Sequence edits in a minibinder designed against a bacterial kinase

The target was 4-diphosphocytidyl-2-C-methyl-D-erythritol kinase from Eubacteriales.

Target sequence: MLRIGARAKINWTLDITGRRADGYHLMDMLMQSVTLADEITLEKTLGGVITLTTGGTPLLPADEHHLALRAARALQKATRCPLGARIHVVKHIPVGAGMGGGSSDAAGVLLGLNRLWETGLTRAELEDVGLTLGADVPFCIRGGLTRTRGIGEAMQELPCGRCFPLVVIQPCGGLSTRDVFAAYHAQAVSFRPDNDAAQAALADGDLRALSPALGNVLQPVSEQMRPAIADAIADLRNFGAAASLMTGSGSAVFGAFETKDTADTAFAALEKRYDRVFRCETCMESVIEQI

Starting binder sequence: MDYETEEELEQDVIFLLLAYMYQGMTAKEAQEHIEEKSELFIRLLGFPENFTDILKEAVEKIETGEGIDDELIELFEELDFGDKY

Co-folded model of the target and the binder:
């Protein structure tokens, strides 16, 4: 039996650079593991049957669409493994939030069952399988801090000079990513993140240098659809975040703080204003074995 | 056979290509990687053995910008599918 923490992600930056005539990349973004995690219990079984049970908040259906179940079945197919599994997922990562909770669950299941079933896939091979489950699953397998950019470089692992205390708010229900991207393509982009400056500031652990380099080109569109997003970003700043922005297409927003004490104070205050507030930190490992 | 139409197969091939490009690869690099891992994708996705011909055509479409806007939108919807679970 394995017990696994499947950790969420945020985006420090998200830029959509479009497609060039020569077929280069659509995205330039910095992705970061954070300590907010779902809890996964994995047991190896005989006979090839895979079962899933769920707990936590929200309580999700344990059906064939659940990425944890799909991940286990994908690994079976990829390796022709005759074994089964009993999987239990306790949900803590907010749903519909831009934090990749289901992708994290998939990554945890792939890594955990590759070990329990002794299927012998490398990390790179698990990332190939993971990509068929979701575009963020390879990041959730690799973890830490990475940059993805449109100059012919694969997902690049990066150093980070420190862990940052975070407060995360989910201020409203999730947004349709399709609708956000459709509205984005209809608008002129007025601000882009500086990915090179953000990467350098993260390597130095310099939050003051980091803050002006951050940006998410989807944020203005998501704020128009859900004004609560802008309000939550402003509240994070008012309660002492040195940097605050939306992750993914929303609806979650996060604030990064200079110290644990200021993050803890902000967290306590913001819990009085919002139903869904989370205290976590950036980290360099996405899937962690729990004892 | 898992695919009912060649259009359905082509859409899944383009989606896989775009997913690797999202990971940082050029269209040509993604093509080479998918071809190297062809047995994996045949097992995992049910691709026919000759899908590499469709893959070559898909790379040409992406490199010319022809017909990828809908697939881009679908890729970005899939980014959030994992958020729902």
């Amino acid at each position: 039996m394995l017990r696994i923490g499947a950790r969420a992600k945020i985006n420090w930056t998200l830029d959509i650079t479009g497609r060039r005539a020569d077929g280069y990349h659509l995205m330039d973004m910095l992705m970061q593991s954070v300590t907010l995690a779902d809890e996964i219990t994995l047991e190896k079984t005989l006979g090839g049957v895979i079962t899933l049970t769920t707990g936590g908040t929200p309580l999700l259906p344990a059906d064939e669409h659940h990425l944890a179940l799909r991940a286990a079945r994908a690994l079976q197919k990829a390796t022709r493994c005759p074994l089964g599994a009993r999987i239990h997922v306790v949900k803590h990562i907010p749903v519909g939030a831009g934090m990749g909770g289901g992708s994290s669950d998939a990554a945890g299941v792939l890594l955990g069952l590759n070990r329990l079933w002794e299927t012998g896939l490398t990390r790179a091979e698990l990332e190939d399988v993971g990509l068929t489950l979701g575009a963020d699953v390879p990041f959730c397998i690799r973890g830490g801090l990475t940059r993805t950019r449109g100059i012919g470089e694969a997902m690049q692992e990066l150093p980070c000079g420190r862990c940052f205390p975070l407060v995360v708010i989910q201020p409203c229900g999730g947004l349709s990513t399709r609708d956000v991207f459709a509205a984005y393509h209809a608008q002129a982009v007025s601000f882009r993140p500086d990915n090179d400056a953000a990467q350098a500031a993260l390597a130095d652990g310099d939050l003051r240098a980091l803050s002006p380099a951050l940006g998410n080109v989807l944020q203005p569109v998501s704020e128009q659809m859900r004004p609560a997003i802008a309000d939550a970003i402003a509240d994070l700043r008012n309660f002492g975040a040195a940097a605050s922005l939306m992750t993914g297409s929303g609806s979650a927003v996060f604030g990064a703080f200079e110290t644990k004490d200021t993050a803890d104070t902000a967290f306590a205050a913001l819990e009085k204003r919002y139903d869904r507030v989370f205290r976590c930190e950036t980290c360099m490992e996405s899937v962690i074995e729990q004892i | 056979m898992d695919y009912e139409t060649e259009e359905e197969l082509e859409q899944d091939v383009i989606f896989l290509l775009l997913a690797y490009m999202y990971q940082g690869m050029t269209a040509k690099e993604a093509q080479e990687h998918i071809e190297e891992k062809s047995e994996l994708f045949i097992r995992l996705l049910g691709f026919p053995e000759n899908f590499t011909d469709i893959l070559k055509e898909a790379v040409e479409k992406i490199e010319t910008g022809e017909g990828i806007d809908d697939e881009l939108i679908e890729l970005f919807e899939e980014l959030d599918f994992g958020d729902k679970y």

All structures and binding changes were predicted by a computational model, and none was measured.

G24H replaced a binder loop glycine that formed a backbone hydrogen bond with target Glu153. Per the model, it probably impaired recognition severely relative to the starting design, which remained the reference. No reliable pose emerged, suggesting that this loop had little room for a side chain or needed glycine's backbone flexibility.

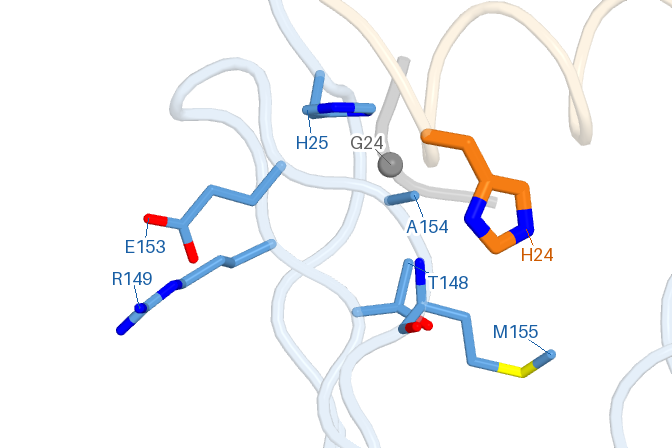
G24H near target Glu153 and Met155, with the old side chain gray, the new one orange and target residues blue. Dashes in these pictures mark polar contacts in a single prediction; only those that persist from model to model count as bonds in the text.

K61E reversed the charge of a helix 3 residue with no stable target contact. Predicted engagement fell sharply, and the edit was dropped. Glu61 made no stable contact either, but the pose shifted and binder Asp80 lost its packing against target Thr177. The contacts did not explain so large an effect.

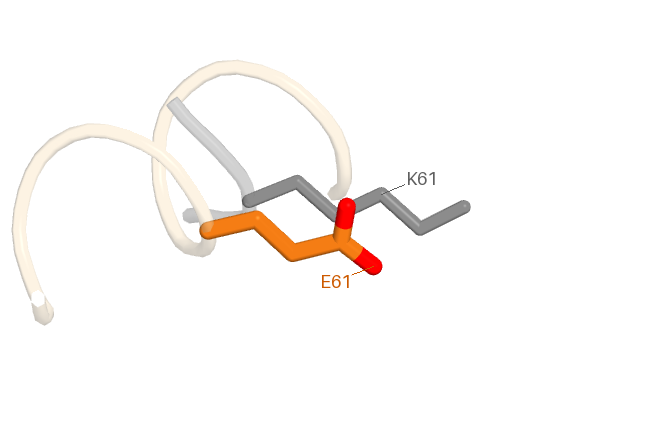
K61E, with no target residue near enough to draw.

Y22F and L45E were combined. In helix 1, Tyr22 lay against target Met27, Met29 and Ala135 and hydrogen-bonded to Asp136; in helix 2, Leu45 touched target Thr132. The variant was predicted to lose much affinity and was discarded. It had no dependable pose. Either removing the hydroxyl or placing a charge at a nonpolar contact could have been responsible.

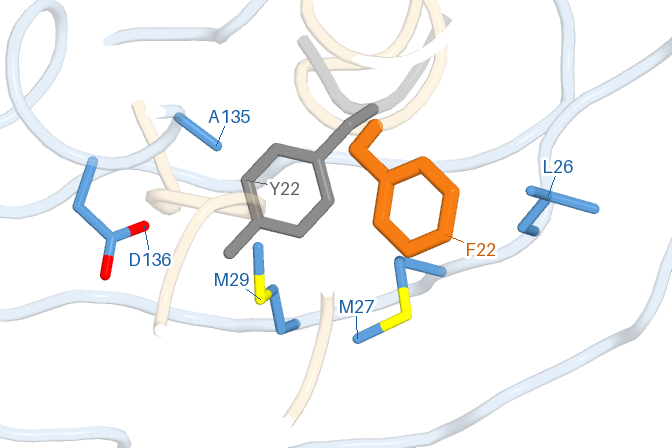
Y22F near target Met27, Met29, Ala135 and Asp136.

M25K altered a loop residue without a persistent target contact. It was likely an improvement and became the reference. Lys25 packed against target Ala154, while binder Thr26 and Glu29 reached target Ile151 and Gly152, respectively. Although binder Gln23 lost a hydrogen bond, closer seating of this segment may have compensated.

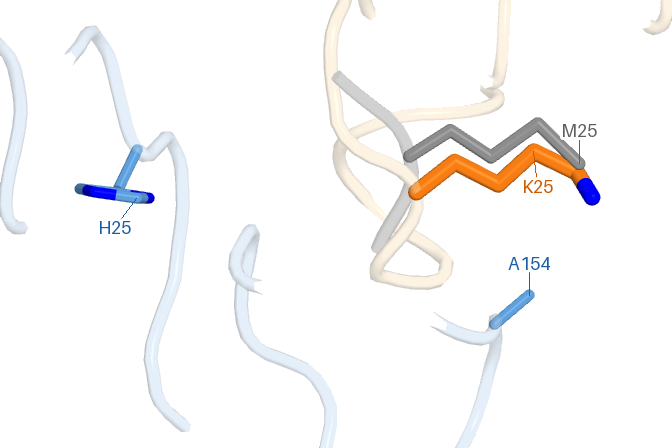
M25K near target His25 and Ala154.

Y20F, E77Y and D80M came together. Tyr20 in helix 1 hydrogen-bonded to target Asp128 and touched Leu131. In helix 4, Glu77 formed a salt bridge with target Arg178, and Asp80 contacted target Ser176 and Thr177. Per the model, the edits probably enhanced recognition, and all were carried forward. In a shifted pose, Phe20 packed on target Asp128 and Leu131, Tyr77 lay against target His25 and bonded to its backbone, and Met80 reached target Leu131, Gly134 and Ala135. Added packing plausibly outweighed the lost polar bonds, but no single edit could be credited.

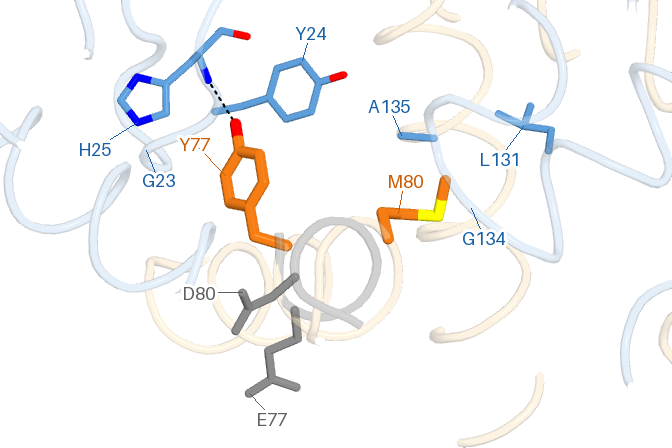
D80M and E77Y near target Tyr24, His25, Leu131, Gly134 and Ala135.

G24R changed the loop glycine, whose backbone now bonded to target Gly152 and Glu153. Modelled engagement dropped steeply, and the reference stood. Arg24 kept only the Gly152 bond, and binder Tyr22 lost contact with target Met27 and Met29. As with histidine, a bulky side chain appeared to disturb the fit around this loop.

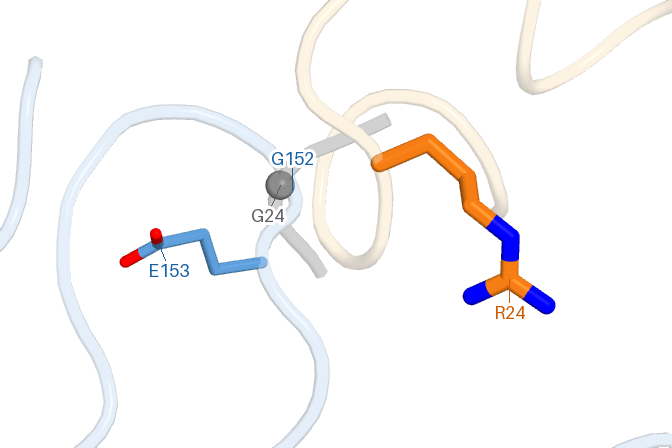
G24R near target Gly152 and Glu153.

M21Q replaced a helix 1 residue resting on target Tyr24. The variant kept about the same predicted affinity and was not adopted. Gln21 instead hydrogen-bonded to target Arg20 and touched Ile151, apparently exchanging one contact for others of similar value.

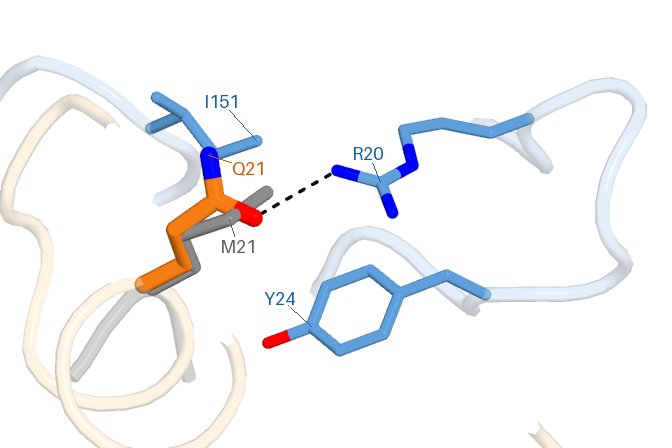
M21Q near target Arg20, Tyr24 and Ile151.

D70P changed a helix 4 aspartate that formed a salt bridge with target Arg19. It was likely neutral, leaving the reference unchanged. Pro70 only grazed target Asp22, so the salt bridge seemed dispensable.

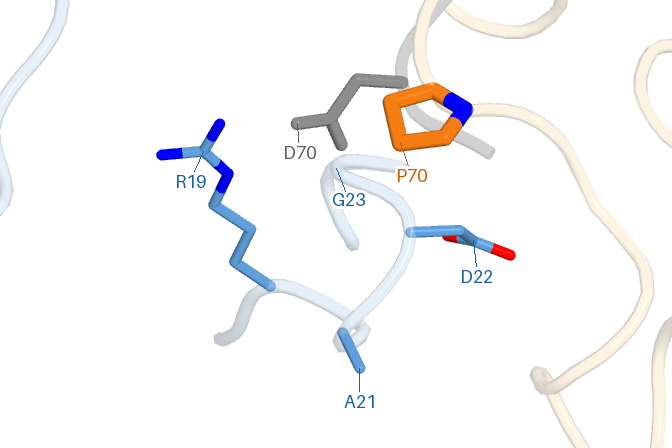
D70P near target Arg19 and Asp22.

H33K replaced a helix 2 histidine that both hydrogen-bonded to and packed against target Asp128. Per the model, it probably weakened recognition greatly, and it was rejected. Lys33 formed a salt bridge with Asp128, but packing on that residue was lost by both position 33 and binder Phe20. The ring's fit may have mattered more than a full charge pair.

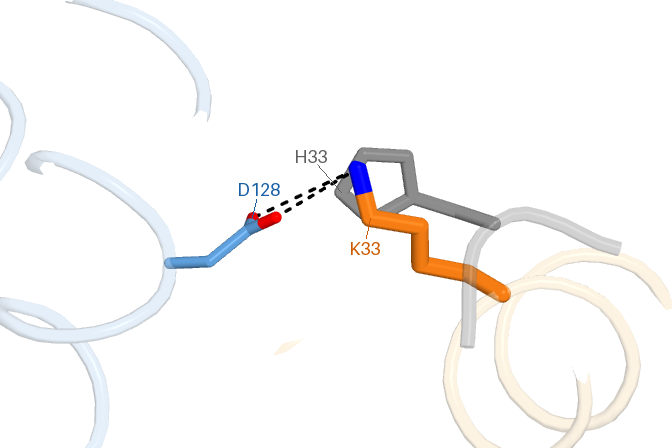
H33K beside target Asp128.

R43N was paired with K84N. Arg43 in helix 2 touched target Ala78 and Arg80 and bonded to the Ala78 backbone. Lys84, in the terminal loop, touched target Leu67, bonded to the Leu133 backbone and lay near Arg70. Predicted engagement was comparable to the reference, and neither edit was kept. Asn43 preserved the old contacts and added a hydrogen bond to Arg80, while Asn84 retained only Leu67. Relief of charge repulsion may have offset the lost backbone bond.

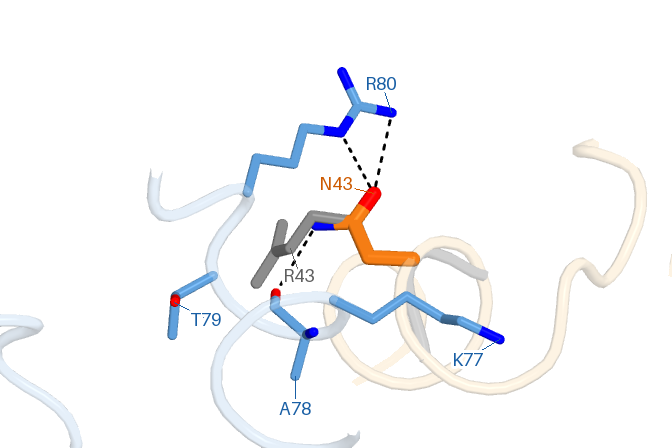
R43N near target Ala78 and Arg80.

A19I and F20H changed adjacent helix 1 residues. Both had touched target Leu131, and Phe20 also contacted target Asp128. The variant lost much of its predicted affinity and was set aside. Ile19 additionally reached target Thr132, but binder Leu45 lost that contact, His20 left Asp128, and binder Gln23 lost its backbone bond to target Met155. Crowding by isoleucine or the greater polarity of histidine could each have unsettled this patch.

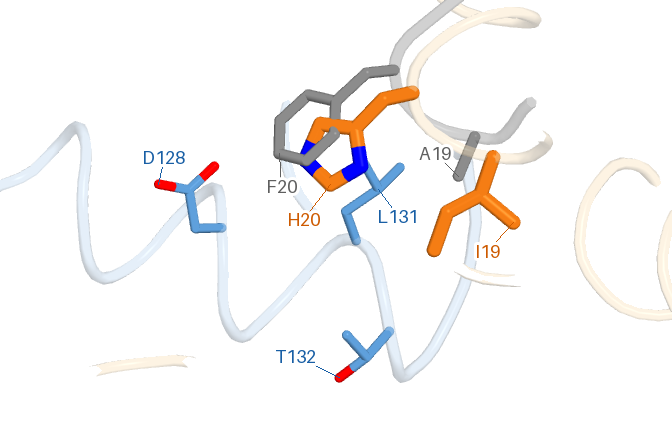
F20H and A19I near target Asp128, Leu131 and Thr132.

M21P, I73Y and K84N were combined. Met21 touched target Tyr24, Ile73 in helix 4 lay against target Asp22, Gly23 and Tyr24, and Lys84 contacted target Leu67 and Leu133. The set was likely a major setback and was dropped. The model could not place the binder with confidence. Since K84N had been tolerated alongside R43N, proline distorting helix 1 or tyrosine crowding position 73 seemed likelier causes.

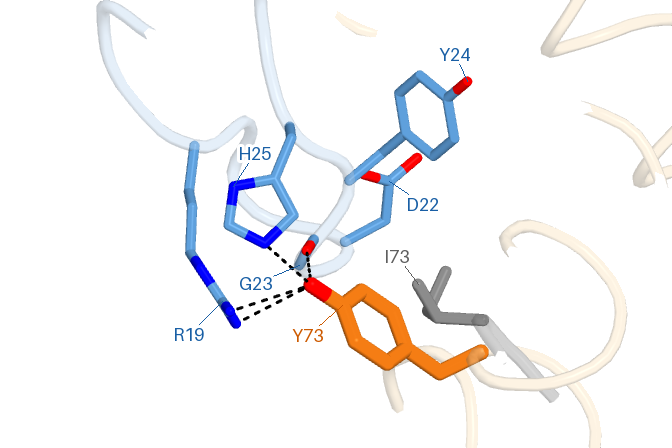
I73Y near target Asp22, Gly23 and Tyr24.

R43N was then made alone, at the residue contacting target Ala78 and Arg80. Per the model, it probably left recognition intact, and the reference was retained. Asn43 again kept those contacts and hydrogen-bonded to Arg80, suggesting that either side chain served and that repulsion between the arginines cost little.

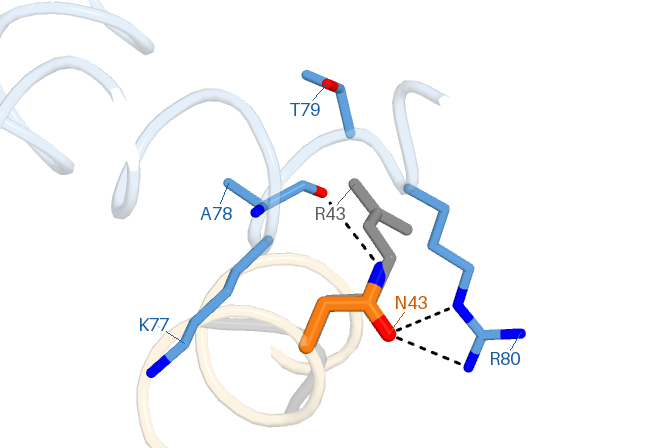
R43N near target Lys77, Ala78, Thr79 and Arg80.

Q23L and K37R came together. Gln23 in helix 1 packed on target Leu131 and Pro138 and made a backbone bond with Met155; Lys37 in helix 2 formed a salt bridge with target Glu125. Predicted engagement improved, and the variant became the reference. Leu23 kept the glutamine's contacts and added packing on Met155. Arg37 lay against Glu125 and formed a salt bridge with target Asp128. Leucine plausibly suited its nonpolar surroundings and arginine the acidic pair, although their contributions were not separated.

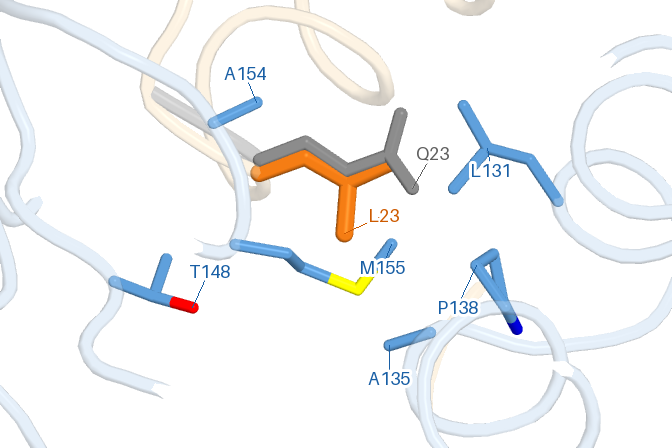
Q23L near target Leu131, Pro138 and Met155.

R43N, E74L and Y85R were combined. Arg43 contacted target Ala78 and Arg80, and Glu74 in helix 4 had no stable partner. Terminal Tyr85 packed on target Leu60, Pro61, His65 and His66 and hydrogen-bonded to Asp63. The variant roughly kept its predicted affinity and was not adopted. Asn43 behaved as before, and Leu74 reached target Arg178, Phe181 and Ala182. Arg85 formed a salt bridge with Asp63 but packed only on Leu60, so gains and losses may have cancelled.

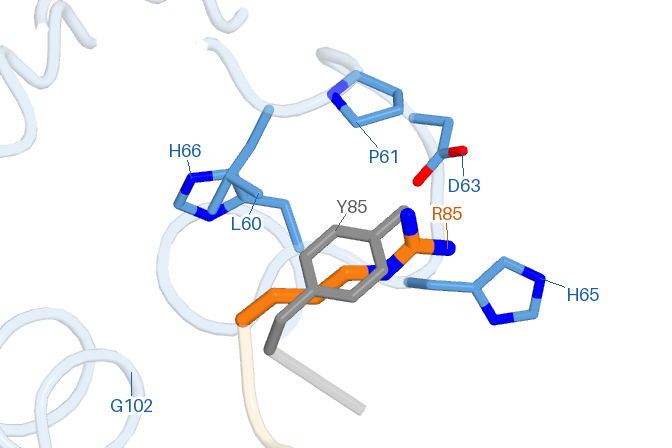
Y85R near target Leu60, Pro61, Asp63, His65 and His66.

The best design carried Y20F, Q23L, M25K, K37R, E77Y and D80M. It was predicted to bind far better than the starting design, with a confidently modelled interface.

Final binder sequence: MDYETEEELEQDVIFLLLAFMYLGKTAKEAQEHIEERSELFIRLLGFPENFTDILKEAVEKIETGEGIDDELIELFYELMFGDKY

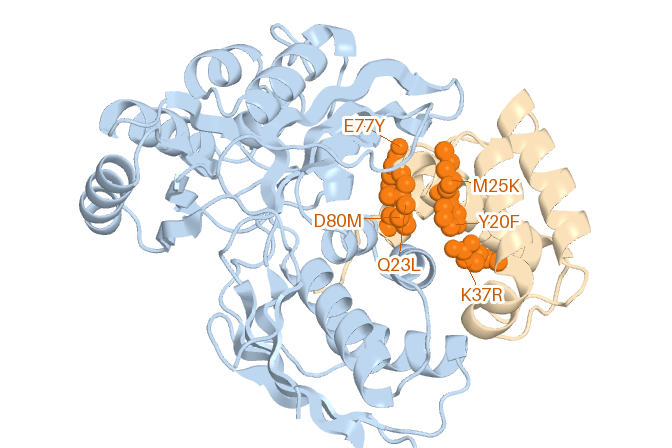
The final complex, with the target pale blue, the binder pale orange and side chains differing from the start as orange spheres.

Overall, the predictions favored nonpolar binder side chains around target Leu131, Pro138 and Met155, supplied by Ala19, Phe20 and Leu23, with binder Tyr22 against target Met27 and Met29. At target Glu125 and Asp128, they favored binder His33 and, as part of a paired edit, Arg37. In helix 2, Leu44 and Leu45 covered target Thr132; in helix 4, Tyr77 and Met80 met target His25 and Ala135, respectively. Binder Lys25 was favored over methionine, though its own contact did not persist. Some binder positions tolerated alternatives, namely Gln21, Asn43 and Pro70.

The predictions argued against bulky replacements for binder Gly24, and against H33K and K61E. They also disfavored Y22F with L45E, A19I with F20H, and the set containing M21P and I73Y, without identifying the responsible edit. Close packing and an undisturbed backbone fit beside target Gly152 to Met155 appeared to matter more than adding salt bridges.